# Side-chain replacements in a minibinder against CsgC

The target was the curli assembly protein CsgC from Pusillimonas.

Target sequence: MNIDADIQVWLETAQRTQPQIIVPYVKSSTETTLKYVVEAHRSAAQGNSRLRQGGTIHLTADQATALGTLALTRSAQDTCEVTLTLRSADNTERKFQLPCPGFTPET

Starting minibinder: GSKEFEELIITHEDGRKLEVEIDAESLFDEMIYNVKVFVDGKKVKEMKLNQEEKLEFILKVVANN

Backbone model:
Amino acid sequence: MNIDADIQVWLETAQRTQPQIIVPYVKSSTETTLKYVVEAHRSAAQGNSRLRQGGTIHLTADQATALGTLALTRSAQDTCEVTLTLRSADNTERKFQLPCPGFTPET
Amino acid sequence: GSKEFEELIITHEDGRKLEVEIDAESLFDEMIYNVKVFVDGKKVKEMKLNQEEKLEFILKVVANN
């Protein structure tokens, strides 16, 4: 399924060992300024965690831009999702739901 | 970029709750992170950290919870 042609989002793993470090990226076809919120939700047998990060980002056309870093401790049975919310200056909002990338289990 | 924020909420299986709230500001061309830590709704710690210290603190919290 294609992502919207004007904005692309994805996750990259910066560290696969625990704690996993995930970097969200965004690329826009046009130069623009957006407000963003990245949320990560992990559900585990020992408890749940929620991470939120946000700010304002200035995007250069067609250049991938990192939005921050997400640090997570995970096990194989945990659920994990990342939600990215982007808001333009005219208050148009876009939401993207992405599965968390794979990780190396704790040894 | 303007103000950045970060929030981490960990709810343990026994109902205990750990919250970390972070607000970033720029001071003299450095990013300063104001970090507040709450345990079961009560603030137990407040710190000002640079970027390296903030990342190290978050990694430690995540690894221990």

All structures and binding outcomes here were computed, and none was measured.

## 1. Ile9Thr, Leu27Ile and Leu55His

The starting design served as the first parent. Ile9, in its first strand, made a backbone hydrogen bond with target Arg50. Leu27, in the second strand, had no lasting target contact, and Leu55, in the helix, grazed target Thr69.

Predicted affinity was essentially unchanged, and the parent was kept. Thr9 preserved the backbone bond, which needs no particular side chain, while Ile27 and His55 made no lasting contact. The binder's Glu7 lost its salt bridge to target Arg50, and its Leu59 lost contact with target Ile21, at no evident net cost.

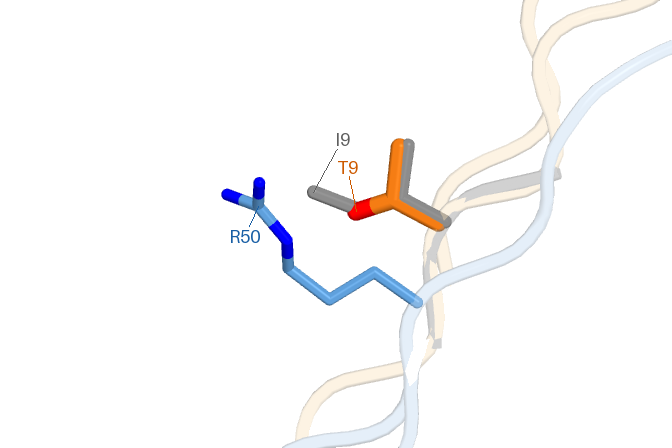
Ile9Thr beside target Arg50, with the old side chain in gray, the new one in orange and target residues in blue. Dashes in these pictures mark polar contacts in a single prediction; the text follows the consensus of the predictions, so the two can differ.

## 2. Thr11Tyr and Glu13Tyr

Binder Thr11, in the first strand, shared a backbone hydrogen bond with target Asn48. Glu13, in the following loop, lay against target Gln46 and bonded to its backbone.

This mutant was a poorer predicted binder and was set aside. Tyr11 touched target Ser49, while Tyr13 hydrogen-bonded to Arg42 and rested on Gln46, Gly47 and Asn48. However, both original backbone bonds disappeared and the binder shifted. The new ring contacts apparently could not compensate for the disturbed strand pairing.

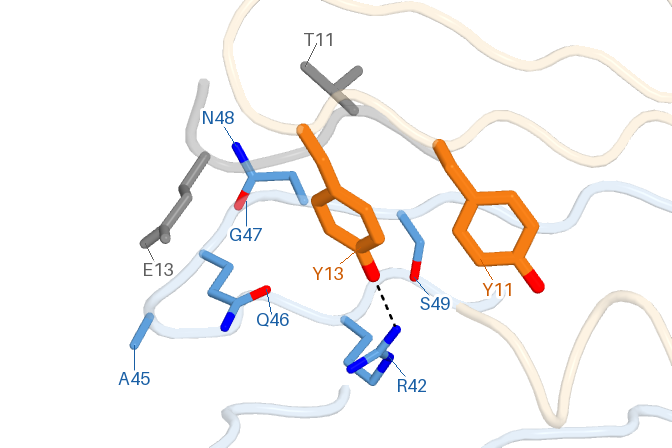
Glu13Tyr and Thr11Tyr with target Arg42 and the stretch from Ala45 to Ser49.

## 3. Glu6Thr, Glu13Lys and Leu55His

Glu6, in the binder's first strand, touched target Leu51 and Gln53 and hydrogen-bonded to the latter. Glu13 paired with target Gln46, and Leu55 brushed target Thr69.

Predicted affinity rose, making this mutant the new parent. Thr6 retained only the packing against Gln53, Lys13 kept both kinds of contact with Gln46, and His55 still brushed Thr69. Binder Asn65 gained a hydrogen bond, involving backbone, to target Arg42. Threonine's preference for strands may have helped, but no single replacement could be credited.

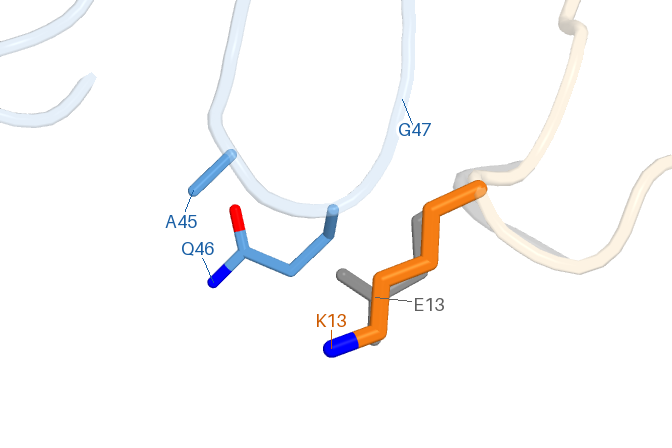
Glu13Lys near target Ala45, Gln46 and Gly47.

## 4. Ser2Ala, Glu7Ala and Leu8Phe

Ser2, in the binder's opening loop, had a hydrogen bond involving backbone to target Thr56. In the first strand, Glu7 formed salt bridges with target Arg50 and Arg52 and paired with the Arg52 backbone, while Leu8 rested on target Leu51.

The combination was predicted to be severely damaging and was dropped. No reliable bound arrangement emerged. Alanine removed the charge that complemented the arginines, and phenylalanine may have crowded Leu51.

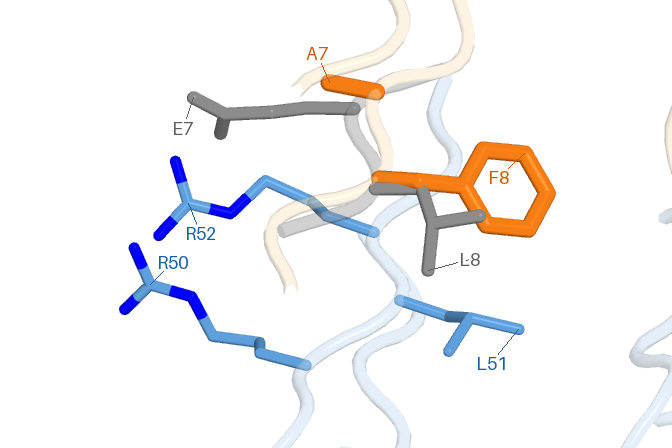
Glu7Ala and Leu8Phe opposite target Arg50, Leu51 and Arg52.

## 5. Glu4Asp and Val62Phe

Glu4, in the binder's opening loop, skimmed target Gly54 and Gly55. Val62, in the helix, nestled against target Ala71, Leu72 and Thr73 and had a hydrogen bond to Thr73 involving backbone.

Predicted affinity fell steeply, so the parent stayed. The mutant could not be placed on the target with confidence. An aromatic ring may have been too large for valine's site, although Asp4 could also have contributed.

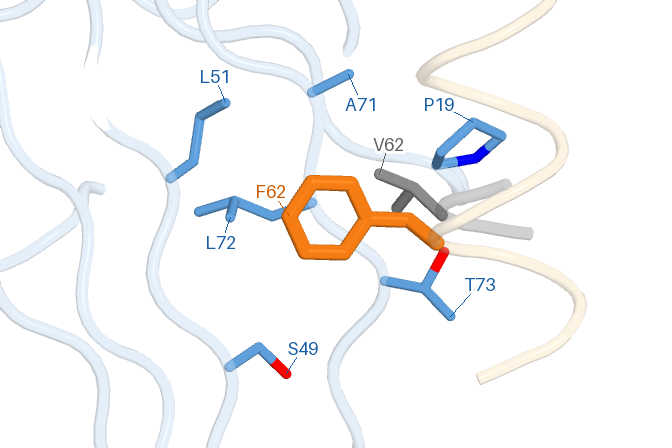
Val62Phe among target Pro19, Ser49, Leu51, Ala71, Leu72 and Thr73.

## 6. Glu4Asp, Phe5Leu and Leu8Arg

Binder Glu4 lay lightly on target Gly54 and Gly55. Phe5, in the first strand, covered target Gln53 and Gly54 and bonded to the Gly54 backbone. Leu8 contacted target Leu51.

These replacements were predicted to weaken binding greatly and were discarded. The binding mode became uncertain. Leucine lacks the flat ring that can lie over a glycine, and arginine brought charge to a hydrophobic contact, so either might have been responsible.

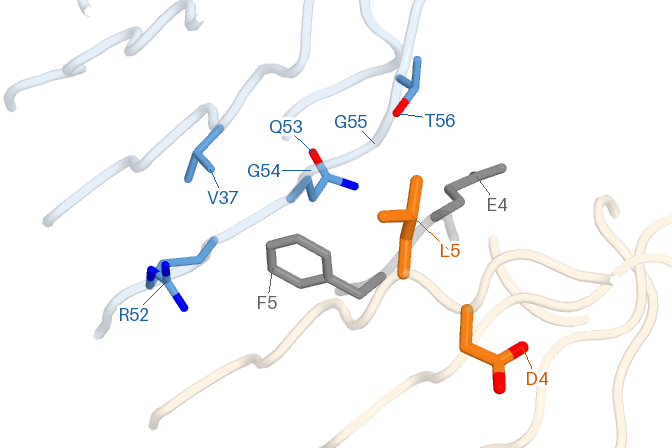
Phe5Leu and Glu4Asp, overlaid on the parent's pose, near target Val37 and Arg52 through Thr56.

## 7. Ile10Leu, Thr11Tyr and Leu59Gly

In the binder's first strand, Ile10 leaned on target Ser49 and Thr11 paired with the backbone of target Asn48. Leu59, in the helix, met target Ile21.

The result was a far poorer predicted binder, and the parent was retained. No dependable complex was modelled. Glycine removed a hydrophobic side chain and tends to destabilize helices, while Tyr11 had already accompanied disturbed pairing in mutant 2.

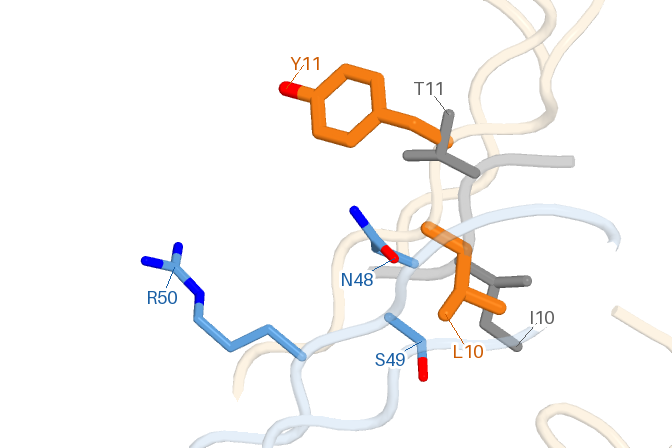
Thr11Tyr and Ile10Leu alongside target Asn48, Ser49 and Arg50.

## 8. Ser2Trp, His12Gln and Lys13Tyr

Binder Ser2 hydrogen-bonded to target Thr56. His12, at the end of the first strand, grazed target Gln46 and Gly47, and Lys13 lay against Gln46 and paired with its backbone.

Predicted affinity dropped sharply, and the mutant was abandoned. With no trustworthy pose, the cause remained unclear. Bulky rings at both ends of the strand may have hindered its alignment with the target.

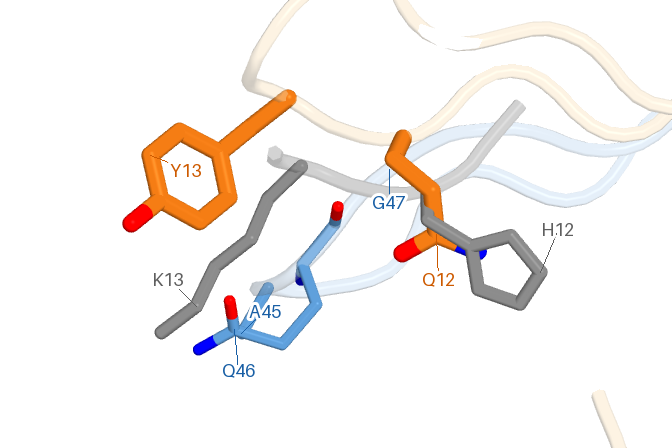
Lys13Tyr and His12Gln next to target Ala45, Gln46 and Gly47.

## 9. Gly1Asn, Thr11Ile and Ala24Gly

The binder's terminal Gly1 just reached target Thr56, and Thr11 made its backbone bond with target Asn48. Ala24, in the second strand, had no lasting target contact.

This set was predicted to be highly damaging, leaving the parent in place. Neither Asn1 nor Gly24 engaged the target. Ile11 touched target Ser49 but lost the Asn48 bond, as tyrosine had, suggesting that larger, more hydrophobic side chains suited this position poorly. Gly24 may also have loosened the binder's sheet.

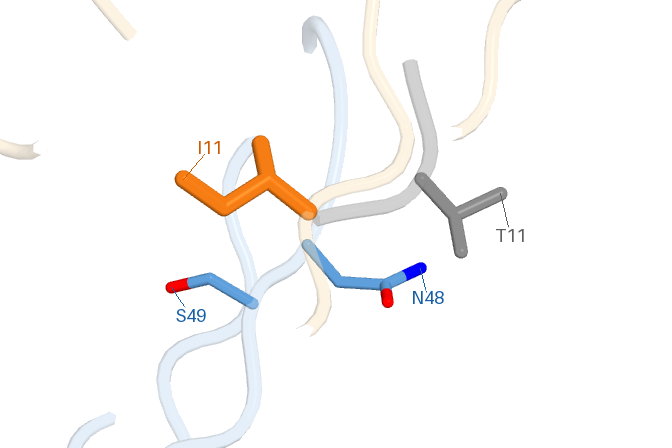
Thr11Ile beside target Asn48 and Ser49.

## 10. Gly1Ala, Glu4Met and Glu7Met

Binder Gly1 and Glu4 had only glancing contacts, with target Thr56 and with Gly54 and Gly55, respectively. Glu7 paired with the backbone of target Arg52 and formed salt bridges with Arg50 and Arg52.

The mutant was a much poorer predicted binder and went no further. Its position on the target was unresolved. Methionine approximates glutamate's length without its charge, so lost attraction to the arginines was a plausible cause.

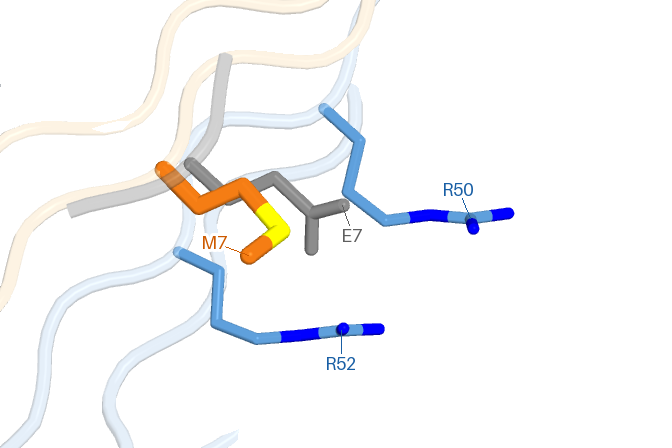
Glu7Met facing target Arg50 and Arg52.

## 11. Leu8Gln, Ile9Lys and Leu59Asp

Binder Leu8 sat against target Leu51, Ile9 bonded to the backbone of target Arg50, and Leu59 touched target Ile21.

Together, the replacements were predicted to weaken binding severely, and none was kept. No credible docking was obtained. Gln8 and Asp59 put polar groups at hydrophobic contacts, and Lys9 placed positive charge near Arg50. Any of these could have been costly.

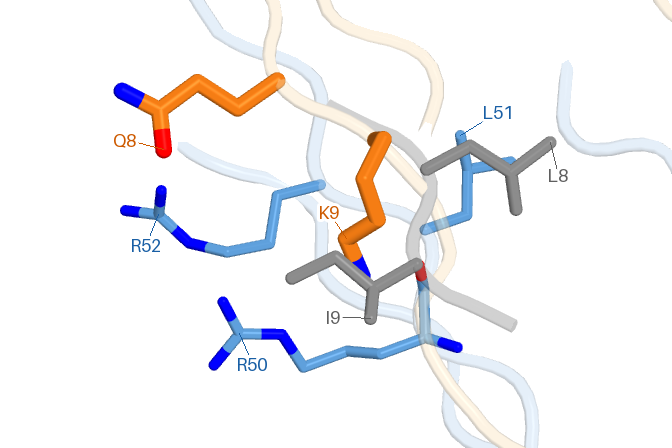
Ile9Lys and Leu8Gln, superimposed on the parent's pose, with target Arg50, Leu51 and Arg52.

## 12. Glu7Asn and Leu59Met

Binder Glu7 supplied the salt bridges to target Arg50 and Arg52, while Leu59 contacted target Ile21.

Predicted affinity fell, and the parent was kept. Asn7 maintained the backbone bond with Arg52 but lost the salt bridges. Met59 touched target Pro19 as well as Ile21. The missing charge probably outweighed any benefit from that packing, consistent with the other mutants lacking Glu7.

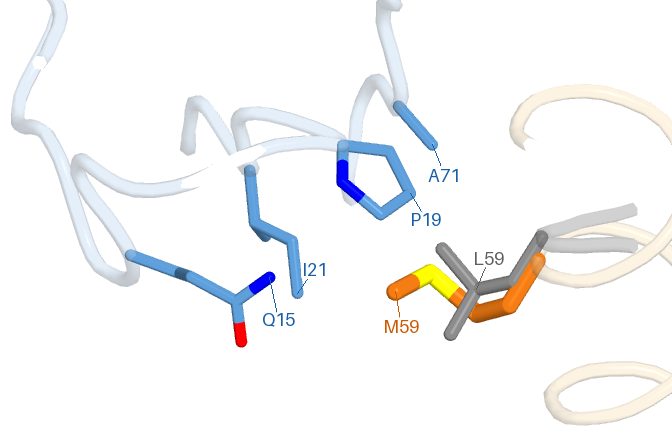
Leu59Met near target Gln15, Pro19, Ile21 and Ala71.

## 13. Ile9Thr, Lys43Leu and Leu59Ile

Binder Ile9 paired with the backbone of target Arg50, and Leu59 rested on target Ile21. Lys43, in the fourth strand, had no lasting target contact.

The combination was predicted to be advantageous and became the parent. Thr9 kept the backbone bond, and Leu43 stayed out of the interface. Ile59 contacted both Pro19 and Ile21 of the target, and binder Ala63 also reached Pro19, although the bond from binder Asn65 to target Arg42 was lost.

Isoleucine may have seated the helix better. Reaching Pro19 did not guarantee a gain, since Met59 had done so too, and the other replacements may have contributed.

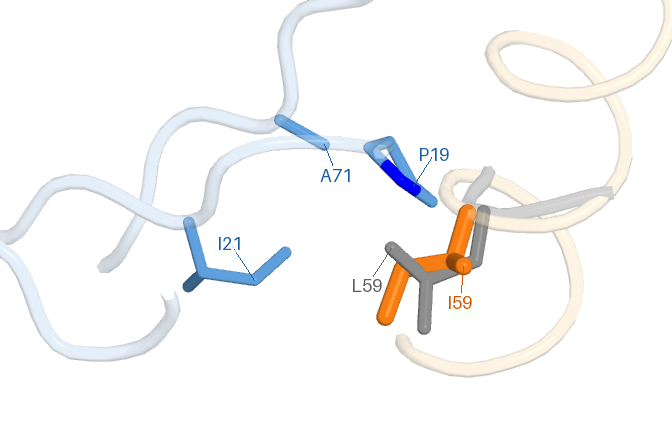
Leu59Ile with target Pro19, Ile21 and Ala71.

## 14. Thr11Asn and Ile58Met

Binder Thr11 held target Asn48 through a backbone hydrogen bond. Ile58, in the helix, grazed target Ala71.

This mutant was a better predicted binder and took over as parent. Asn11 preserved the backbone bond and added a side-chain hydrogen bond to Asn48, while Met58 only brushed target Leu51. A small amide probably complemented Asn48 where tyrosine and isoleucine had not, though its effect was not separated from that of Met58.

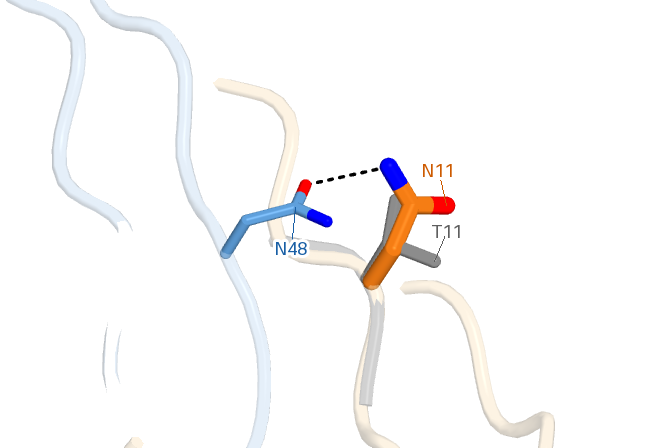
Thr11Asn opposite target Asn48.

## 15. Ser2Asp, Asp29Gly and Ile32Val

Binder Ser2 now only skimmed target Lys35, Gly55 and Thr56. Asp29, in a loop, and Ile32, in the third strand, had no lasting target contacts.

These replacements were predicted to be tolerated, but brought no clear gain and were not carried forward. Asp2 grazed Thr56, and Gly29 and Val32 remained outside the interface. Their peripheral locations probably explained the lack of effect.

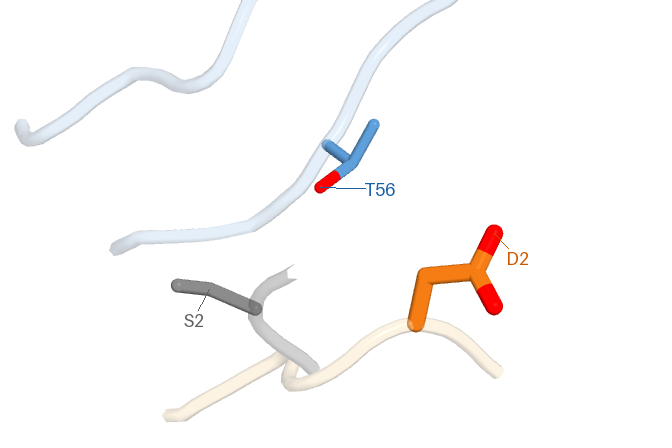
Ser2Asp near target Thr56, with the parent overlaid on the mutant's pose.

## 16. Ser2Thr, Glu4Lys and Ile10Lys

Binder Ser2 lightly contacted target Lys35, Gly55 and Thr56, and Glu4 brushed target Gly54 and Gly55. Ile10 grazed target Asn48 and Ser49.

Predicted affinity fell markedly, and the parent stood. Thr2 skimmed target Thr56 and Ile57, Lys4 skimmed Tyr36, Gly54 and Gly55, and Lys10 had no lasting contact. Such small contact changes did not explain the loss. Added positive charge may have been unfavorable along a target surface bearing Lys35, Arg50 and Arg52.

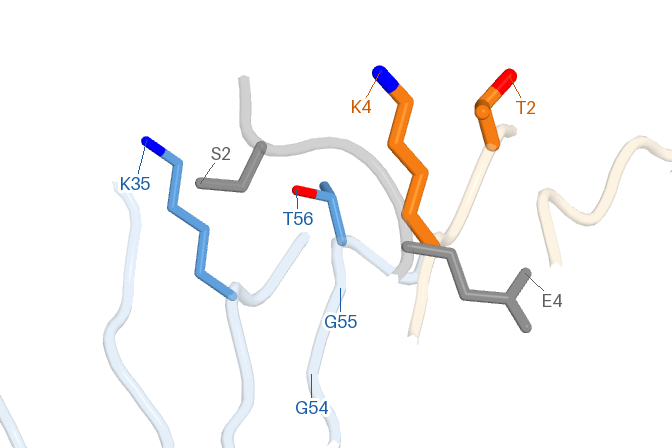
Glu4Lys and Ser2Thr near target Lys35, Gly54, Gly55 and Thr56.

## The final design

Mutant 14 was the best overall, and a far better predicted binder than the starting design, with a confidently modelled interface. It carried Glu6Thr, Ile9Thr, Thr11Asn, Glu13Lys, Lys43Leu, Leu55His, Ile58Met and Leu59Ile.

Final sequence: GSKEFTELTINHKDGRKLEVEIDAESLFDEMIYNVKVFVDGKLVKEMKLNQEEKHEFMIKVVANN

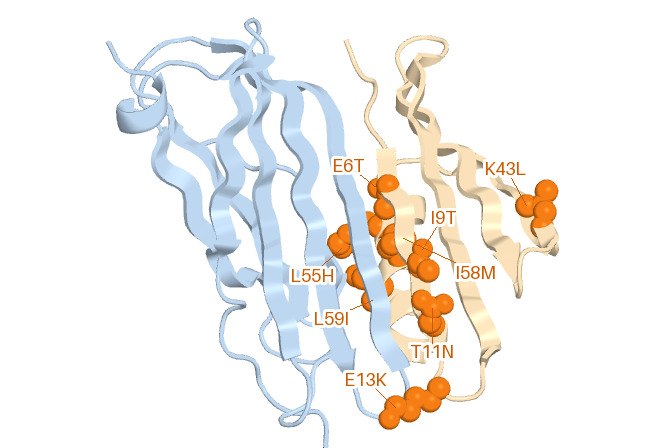
The final complex, with the target in pale blue, the binder in pale orange and side chains that differ from the start as orange spheres.

## What the predictions favor against CsgC

The predictions favor a binder strand that pairs with the target's backbone, with binder positions 5, 7, 9, 11 and 13 meeting target Gly54, Arg52, Arg50, Asn48 and Gln46, respectively. Along it, they favor aromatic Phe5 over Gln53 and Gly54, acidic Glu7 for a salt bridge with Arg52, hydrophobic Leu8 against Leu51, and small, polar Asn11 beside Asn48. Threonine fits at positions 6 and 9, and lysine at 13. On the helix, compact hydrophobic side chains are preferred: Ile59 by target Pro19, and Val62 against Ala71, Leu72 and Thr73.

The predictions argue against neutralizing binder position 7, placing polar or charged groups at 8 or 59, stripping the side chain from 59, and introducing aromatic rings at 8, 11, 13 or 62. Every mutant that replaced Glu4 also fared poorly. Because replacements always came in groups, these preferences are inferences, best supported where several mutants agreed, as at positions 7 and 11.